# Fitting a helical minibinder to a CheW-like domain

How can a small helical protein cover a surface where greasy side chains sit beside charged groups and exposed backbone? Burying the nonpolar parts is favorable, but any polar group that loses its water needs another partner. This is the problem posed by a CheW-like domain-containing protein from Polyangiaceae, here facing a 63-residue minibinder. All structures and outcomes below are computational predictions, untested by experiment.

Target sequence: MRALVVRVRSWVCALPLAAVAETMRALDVRSLPGAPPFVRGLAVIRGAHVPVIDLAALLGVADGQRGARLVSVRVGERPLALEVDEVLGIKSLDPATLERTPPLVSQALPACVDSLGTLDGQSLALLETALLVPEAVWYFLRGAA

Starting binder: NIYMRALKIFRKVFWNFRFMTKEELEKEIAKIRKINDEDGTEQDKKDLIELMAFLRKMHKRSQ

A model of the two together, with the target as the first chain:
């Protein structure tokens, strides 16, 4: 499968390329009072208000710094921007190198972590973009836009 | 709790596999085994055994 590989603090994550629309530098964000801590706020991308997700916070690795890049993705027809530290490139992932998270780890990781693997010796986590934002949070975000 | 202790070791090991020898990996796995011996329920023991097996498998692939 083809994926966009990104870095978020010490994590290296893979996003299914089919879900990725574009990448860009971090944008100004309008904060949303009442949003979950992992929601940075709203940014304007191509004339639309797009929720910006602090991916480090979502993954439990936030350390106070901001990510320098945004990755625009689609969840169905809903746009979403992911704040990451670095875009590393497009890579082909061999499914045979991916393993489901073991039970103890899966209980502590966010639902969006689909599997763990390696690419060229580099450990990585494959993320399921449909599970990045719970439906209740999508409902909140629609009211705020 | 034992999940938090095991997860700290998992995070250290998984993200550093390419810098670890098999001997270094086994030292970290021994820490997980010690947690399992001290405080685990039977389900915790099964989960920790599966985690140790997972770490060995993924480390071998990273080499």
């Amino acid at each position: 499968m083809r994926a966009l590989v990104v870095r978020v603090r010490s994590w290296v994550c893979a996003l299914p390329l089919a879900a990725v629309a574009e990448t860009m530098r971090a944008l100004d964000v309008r904060s949303l009072p009442g949003a979950p801590p992992f929601v940075r706020g709203l940014a304007v991308i191509r004339g639309a208000h797009v929720p910006v997700i602090d991916l480090a916070a979502l993954l439990g690795v936030a350390d106070g710094q901001r990510g320098a890049r945004l990755v625009s993705v689609r969840v169905g027809e809903r746009p979403l921007a992911l704040e990451v530290d670095e875009v590393l490139g497009i890579k082909s992932l061999d499914p045979a190198t991916l393993e489901r998270t073991p039970p103890l780890v899966s209980q502590a990781l966010p639902a969006c972590v689909d599997s763990l693997g390696t690419l060229d010796g580099q450990s990585l986590a494959l993320l399921e973009t449909a599970l990045l934002v719970p439906e209740a949070v999508w409902y909140f975000l629609r009211g705020a836009a | 709790n034992i999940y938090m202790r095991a997860l700290k070791i998992f995070r250290k090991v998984f993200w550093n596999f390419r810098f670890m020898t098999k001997e270094e990996l086994e030292k970290e796995i021994a820490k997980i085994r010690k947690i399992n011996d001290e405080d685990g329920t039977e389900q915790d023991k099964k989960d920790l055994i599966e985690l140790m097996a997972f770490l060995r498998k993924m480390h071998k692939r990273s080499q």

Each design is compared with the parent sequence, meaning the best one so far. Residues belong to the binder unless labelled as the target's.

## Design 1: S62T

Problem. S62, in helix 3, only grazes target T118 and G121. Would S62T be worth keeping?

Solution. Not especially; predicted binding barely changes, and the parent sequence stays. Threonine rests against target G121, but its extra methyl group apparently buries too little to matter.

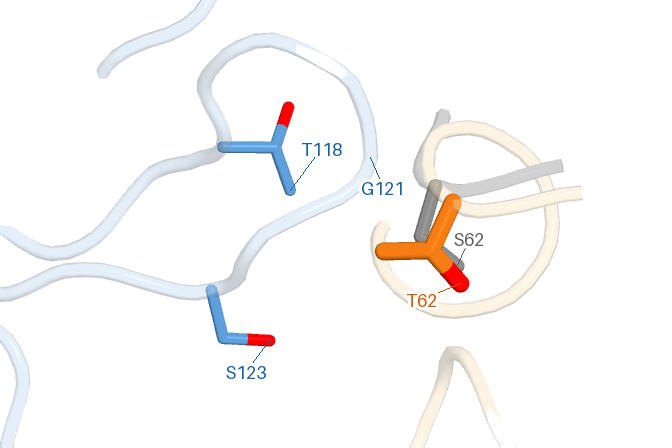
S62T is shown with the old side chain in gray, the new one in orange, and target T118, G121 and S123 in blue. These views use one predicted model apiece and draw its polar contacts as dashes; only those that persist from model to model count as bonds in the text.

## Design 2: Y3F/F10Y

Problem. In helix 1, Y3 lies against target L104 and Q107, and F10 against target V105 and L116. Does Y3F/F10Y give the target a stronger partner?

Solution. No, a weaker one is predicted, and the pair is dropped. F3 retains only target L104, Y10 keeps the old neighbors, and F14 loses target L124. A hydroxyl may be costly in the nonpolar surroundings of position 10, but neither mutation is tested alone.

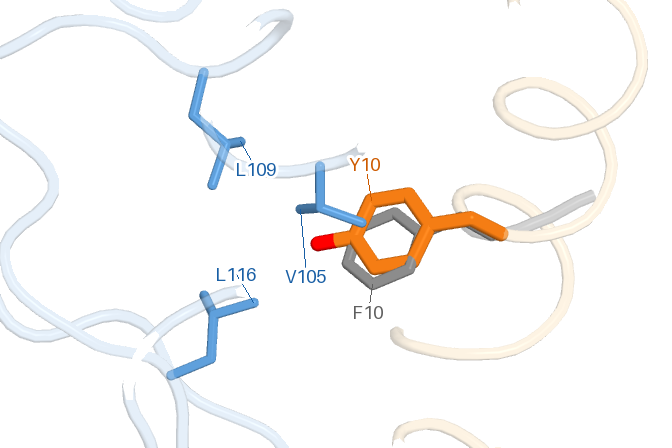
F10Y is shown with target V105, L109 and L116.

## Design 3: F17L/K57R

Problem. F17 in helix 1 brushes target S123, while K57 in helix 3 lies against target E99 in a salt bridge. Is F17L/K57R likely to strengthen binding?

Solution. Yes, stronger binding is predicted, and this becomes the parent sequence. L17 remains peripheral and R57 keeps the bridge. Elsewhere, W15, R18 and L51 gain packing against target A125, Q122 and P102, respectively, while R61 loses some against target E99. The binder may settle more snugly, though neither mutation can be credited separately.

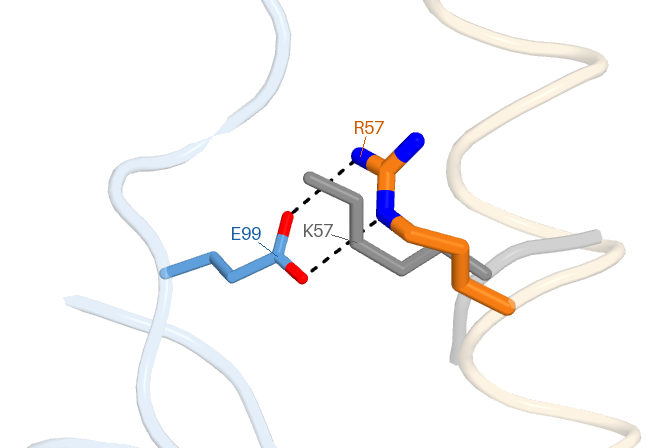
K57R is shown with target E99.

## Design 4: W15L/R18Q

Problem. In helix 1, W15 spans target S10 to V12 and S123 to A125, and R18 hydrogen-bonds to target Q122. Is W15L/R18Q predicted to strengthen or weaken binding?

Solution. Neither; predicted binding stays about the same, and the pair is set aside. L15 reaches only target S10 and W11, while Q18 keeps the hydrogen bond and meets target G121. New contact between F14 and target W11 may help offset the missing indole ring.

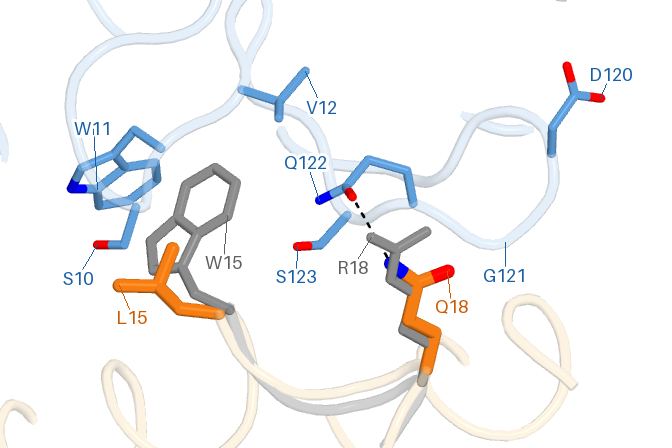
W15L/R18Q is shown with target S10 to V12 and D120 to S123.

## Design 5: D47E

Problem. D47 in helix 3 sits against target L104. Does D47E loosen the binder's hold?

Solution. No, the modelled hold is unaffected, and D47 stays. The longer glutamate reaches target P103 as well, while L7 loses target V105. Extending an acid toward nonpolar side chains probably offers little.

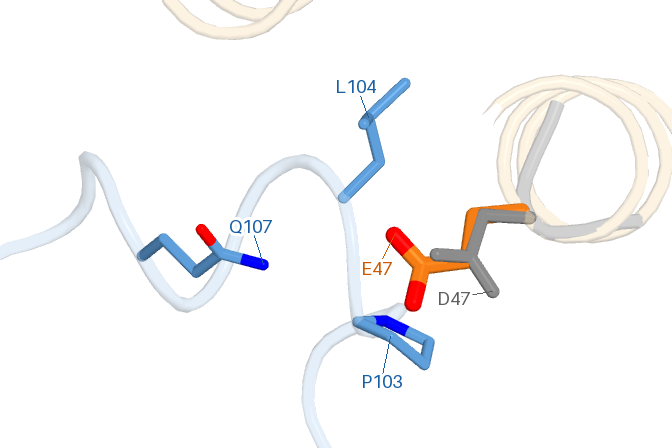
D47E is shown with target P103, L104 and Q107.

## Design 6: R61K

Problem. R61 in helix 3 forms a salt bridge with target E99 and a hydrogen bond to the backbone of target T97. Evaluate the effect of R61K on affinity.

Solution. There is no discernible effect on computed affinity, so R61 remains. Lysine preserves the salt bridge but not the backbone bond, suggesting that this bond contributes little.

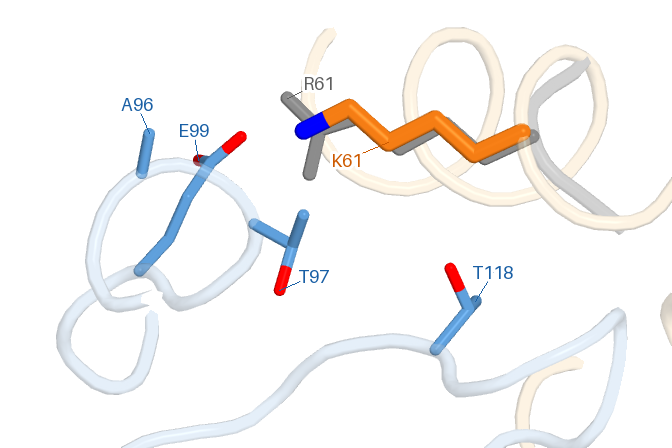
R61K is shown with target A96, T97, E99 and T118.

## Design 7: F10D

Problem. F10 in helix 1 nestles among target V105, L109 and L116. Would F10D be worth keeping?

Solution. No, predicted binding declines sharply, and F10 stays. Aspartate touches only target V105, which L7 no longer reaches. The likely penalty is twofold: removing the ring leaves a gap, and a carboxylate must shed water among side chains that cannot compensate for it.

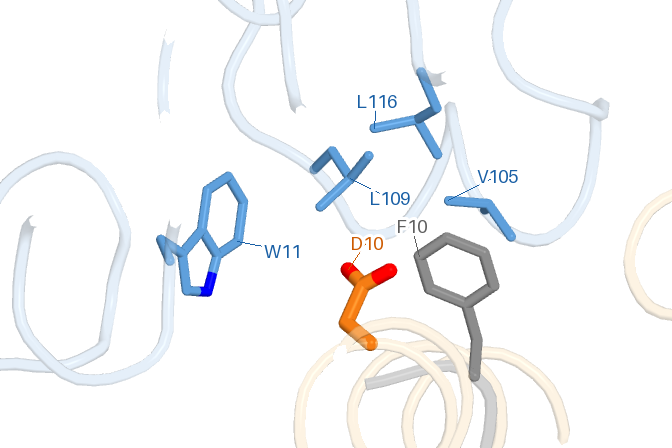
F10D is shown with target W11, V105, L109 and L116.

## Design 8: R18Q/R61H

Problem. R18 in helix 1 hydrogen-bonds to target Q122, and R61 in helix 3 engages target T97 and E99. Does R18Q/R61H make the binder a stronger partner?

Solution. No, an equivalent one is predicted, and the parent sequence stands. Q18 again keeps its hydrogen bond, but H61 gives up both polar interactions and merely skims target T118. Perhaps R57 is partner enough for target E99.

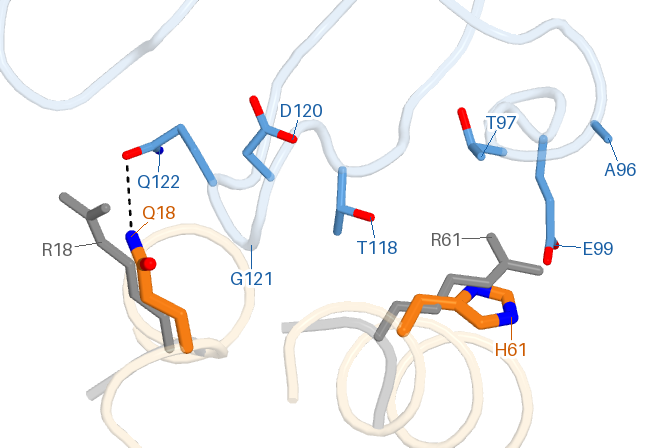
R18Q/R61H is shown with target T97, E99, T118, G121 and Q122.

## Design 9: Y3S

Problem. Y3, near the start of helix 1, leans on target L104 and Q107. Is Y3S likely to strengthen binding?

Solution. Yes, predicted binding improves, and Y3S joins the parent sequence. Serine hydrogen-bonds to the backbone of target L104. M4, F10 and D44 gain contact with target A108, P102 and L104, respectively, although L7 and L51 lose target V105. Removing the bulky ring may let the binder seat better, so the new bond need not be the cause.

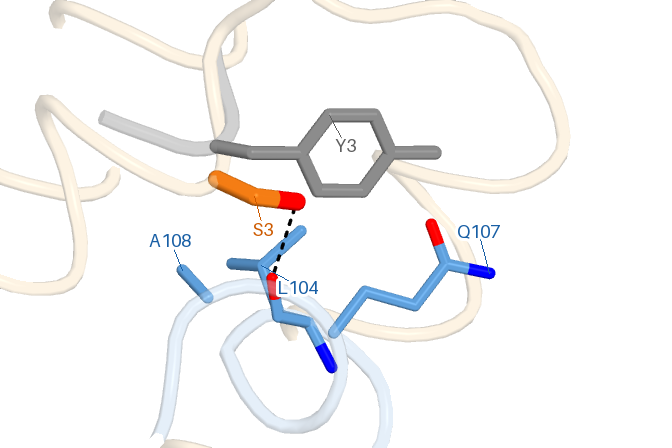
Y3S is shown with target L104, Q107 and A108.

## Design 10: N36V

Problem. N36 in helix 2 makes no lasting contact with the target. Is N36V predicted to strengthen or weaken binding?

Solution. It is predicted to strengthen it, and is carried forward. Valine meets target L104, plausibly extending the nonpolar enclosure that helices 1 and 3 form around this leucine. L7 also regains target V105, and E50 forms a salt bridge with target R100.

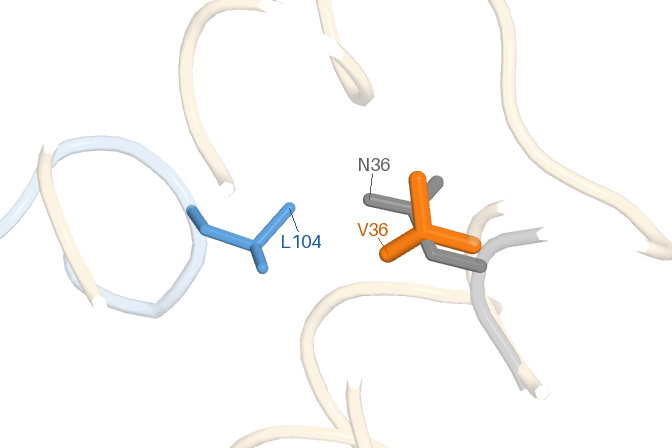
N36V is shown with target L104.

## Design 11: S3V

Problem. S3 in helix 1 hydrogen-bonds to the backbone of target L104. Does S3V reduce the binder's hold?

Solution. No, the predicted hold is much the same, and S3 stays. Valine cannot make that side-chain bond and only brushes target L104, V105, Q107 and A108. This supports the inference that modest size matters more here than the hydroxyl.

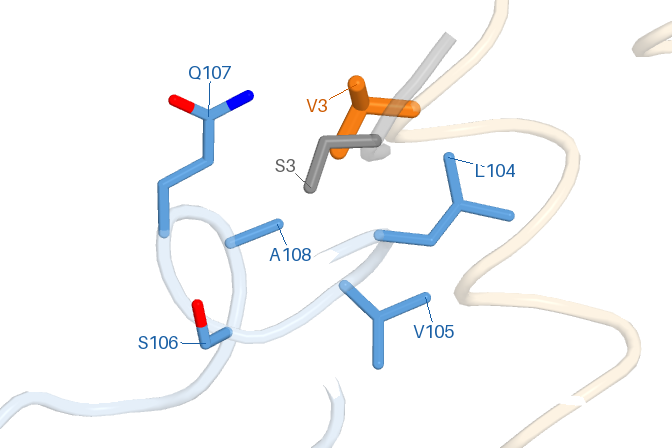
S3V is shown with target L104 to A108.

## Design 12: A6V

Problem. A6 in helix 1 touches target L104. Evaluate the effect of A6V on affinity.

Solution. Predicted affinity hardly moves, so A6 remains. Valine still touches target L104, but V36 loses that contact, and the S3 hydrogen bond and E50 salt bridge disappear. Crowding may cancel any benefit from the added nonpolar surface.

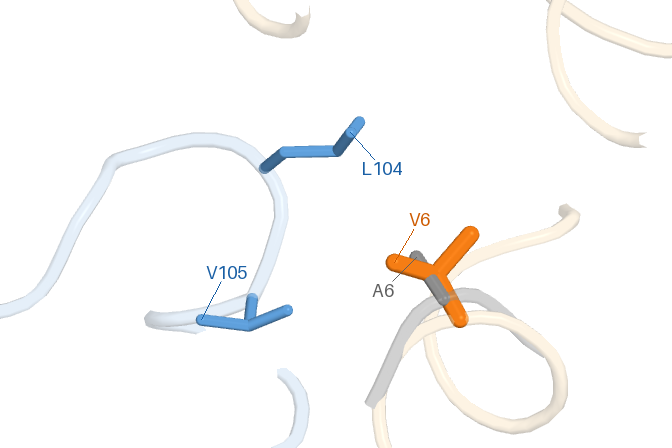
A6V is shown with target L104 and V105.

## Design 13: W15F

Problem. W15 in helix 1 covers target S10 to V12 and S123 to A125. Would W15F be worth adopting?

Solution. Not especially; computed binding barely changes, and W15 is retained. Phenylalanine keeps all those neighbors except target A125, while R11 gains contact with target W11. The smaller ring seems to provide enough nonpolar cover.

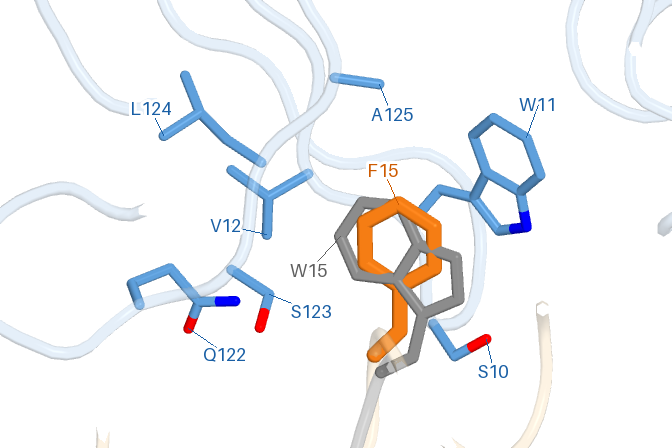
W15F is shown with target S10 to V12 and Q122 to A125.

## Design 14: E50S

Problem. E50 in helix 3 forms a salt bridge with target R100 and rests on target P103. Does E50S give the target a stronger partner?

Solution. No, a comparable one is predicted, and E50 stays. Serine makes no persistent contact with the target. The bridge may add little because pairing two charges often barely repays the cost of taking them out of water.

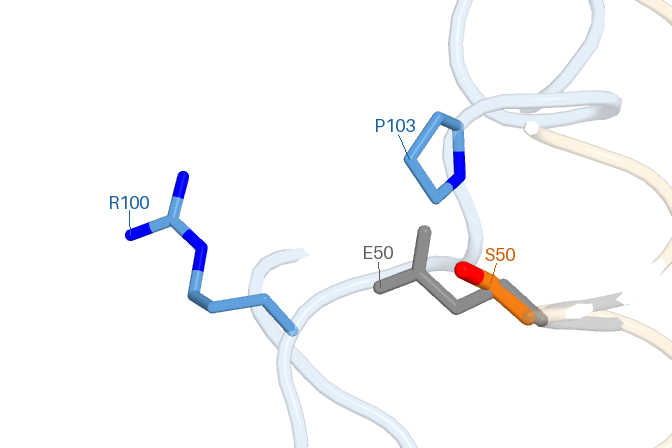
E50S is shown with target R100 and P103.

## Design 15: F14S/S62K

Problem. F14 in helix 1 presses against target L116, S123 and L124, with a backbone hydrogen bond to target S123. S62 in helix 3 grazes target G121. Is F14S/S62K likely to strengthen binding?

Solution. No, predicted binding is far weaker, and the pair is rejected. S14 keeps the backbone bond but none of the ring's packing, while K62 lies against target G121. F10 and W15 also lose target P102 and A125, respectively. The missing ring is the likelier cause, although the pair does not isolate it.

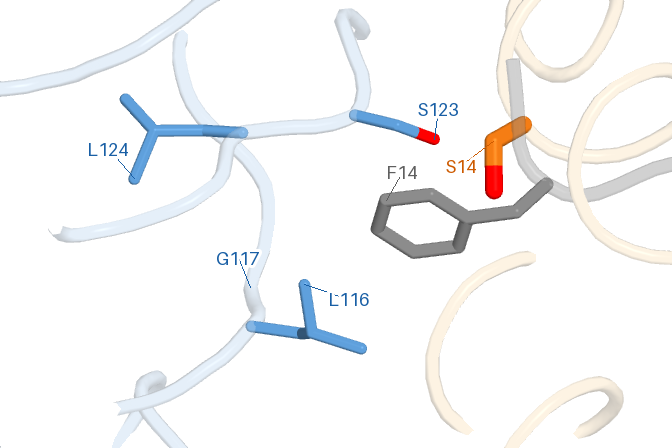
F14S is shown with target L116, G117, S123 and L124.

## Design 16: E50V

Problem. E50 in helix 3 pairs with target R100 and touches target P103. Is E50V predicted to strengthen or weaken binding?

Solution. Neither; predicted binding holds steady, and the parent sequence is unchanged. Valine forfeits the bridge and scarcely reaches target P103. Together with E50S, this suggests that the position contributes little.

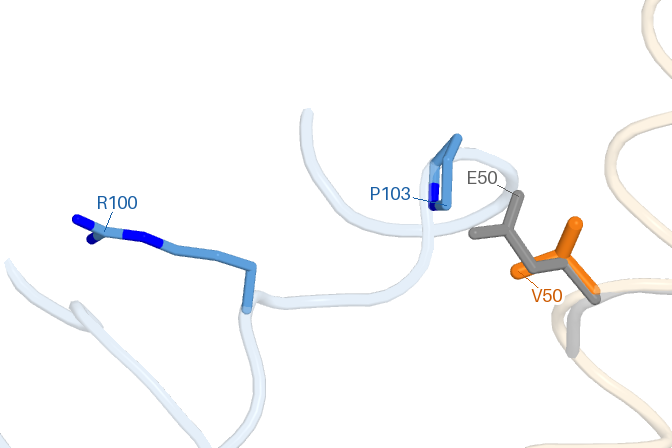
E50V is shown with target R100 and P103.

## Design 17: R11L

Problem. R11 in helix 1 hydrogen-bonds to the backbone of target G60. Does R11L loosen the binder's hold?

Solution. No, the computed hold is essentially unaffected, and R11 stays. Leucine instead lies against target W11, and L51 gains target V105 while the E50 bridge lapses. Nonpolar gains may roughly balance polar losses.

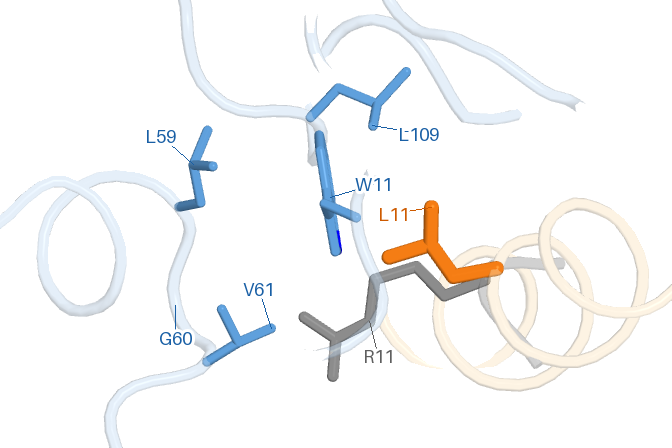
R11L is shown with target W11, L59, G60, V61 and L109.

## Design 18: M58L

Problem. M58 in helix 3 lies across target E99 and G117. Evaluate the effect of M58L on affinity.

Solution. No clear change in affinity is predicted, so M58 remains. Leucine keeps target G117 and exchanges target E99 for target T118. A nonpolar side chain of similar size apparently serves equally well.

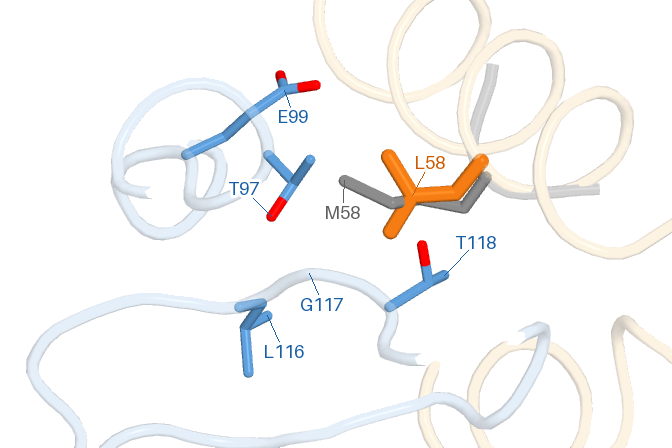
M58L is shown with target T97, E99 and L116 to T118.

## What this target wants from a binder

Design 10 is the best overall. It carries Y3S/F17L/N36V/K57R, has a confidently modelled interface, and is predicted to bind far better than the starting binder.

Final binder: NISMRALKIFRKVFWNLRFMTKEELEKEIAKIRKIVDEDGTEQDKKDLIELMAFLRRMHKRSQ

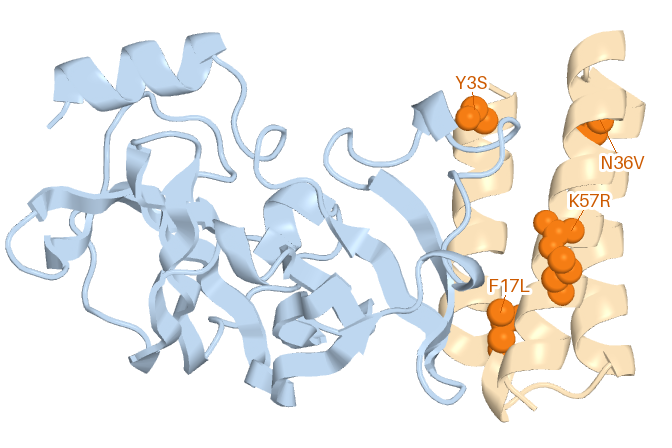
The final complex is shown with the target in pale blue, the binder in pale orange, and side chains that differ from the start as orange spheres.

The predictions favor a nonpolar center, with F10 over target V105 and L116 and F14 over target L116 and L124. Avoid aspartate at position 10. Tyrosine there and serine at position 14 are also suspect, though each appears only alongside another mutation.

Around target L104, the predictions favor a compact residue at position 3, either serine or valine, and valine over asparagine at position 36. A6, L48 and L51 help enclose that leucine, and enlarging A6 to valine brings no predicted gain. Beside target E99, a positive charge at position 57 is present throughout, and arginine is favored in combination with L17.

The remaining tested positions look more forgiving. Position 15 accepts phenylalanine, or leucine alongside R18Q, position 58 accepts leucine, and the polar bonds of R11, E50 and R61 each appear dispensable. The predictions thus favor securing a close nonpolar fit first, with outlying hydrogen bonds and salt bridges a lesser priority.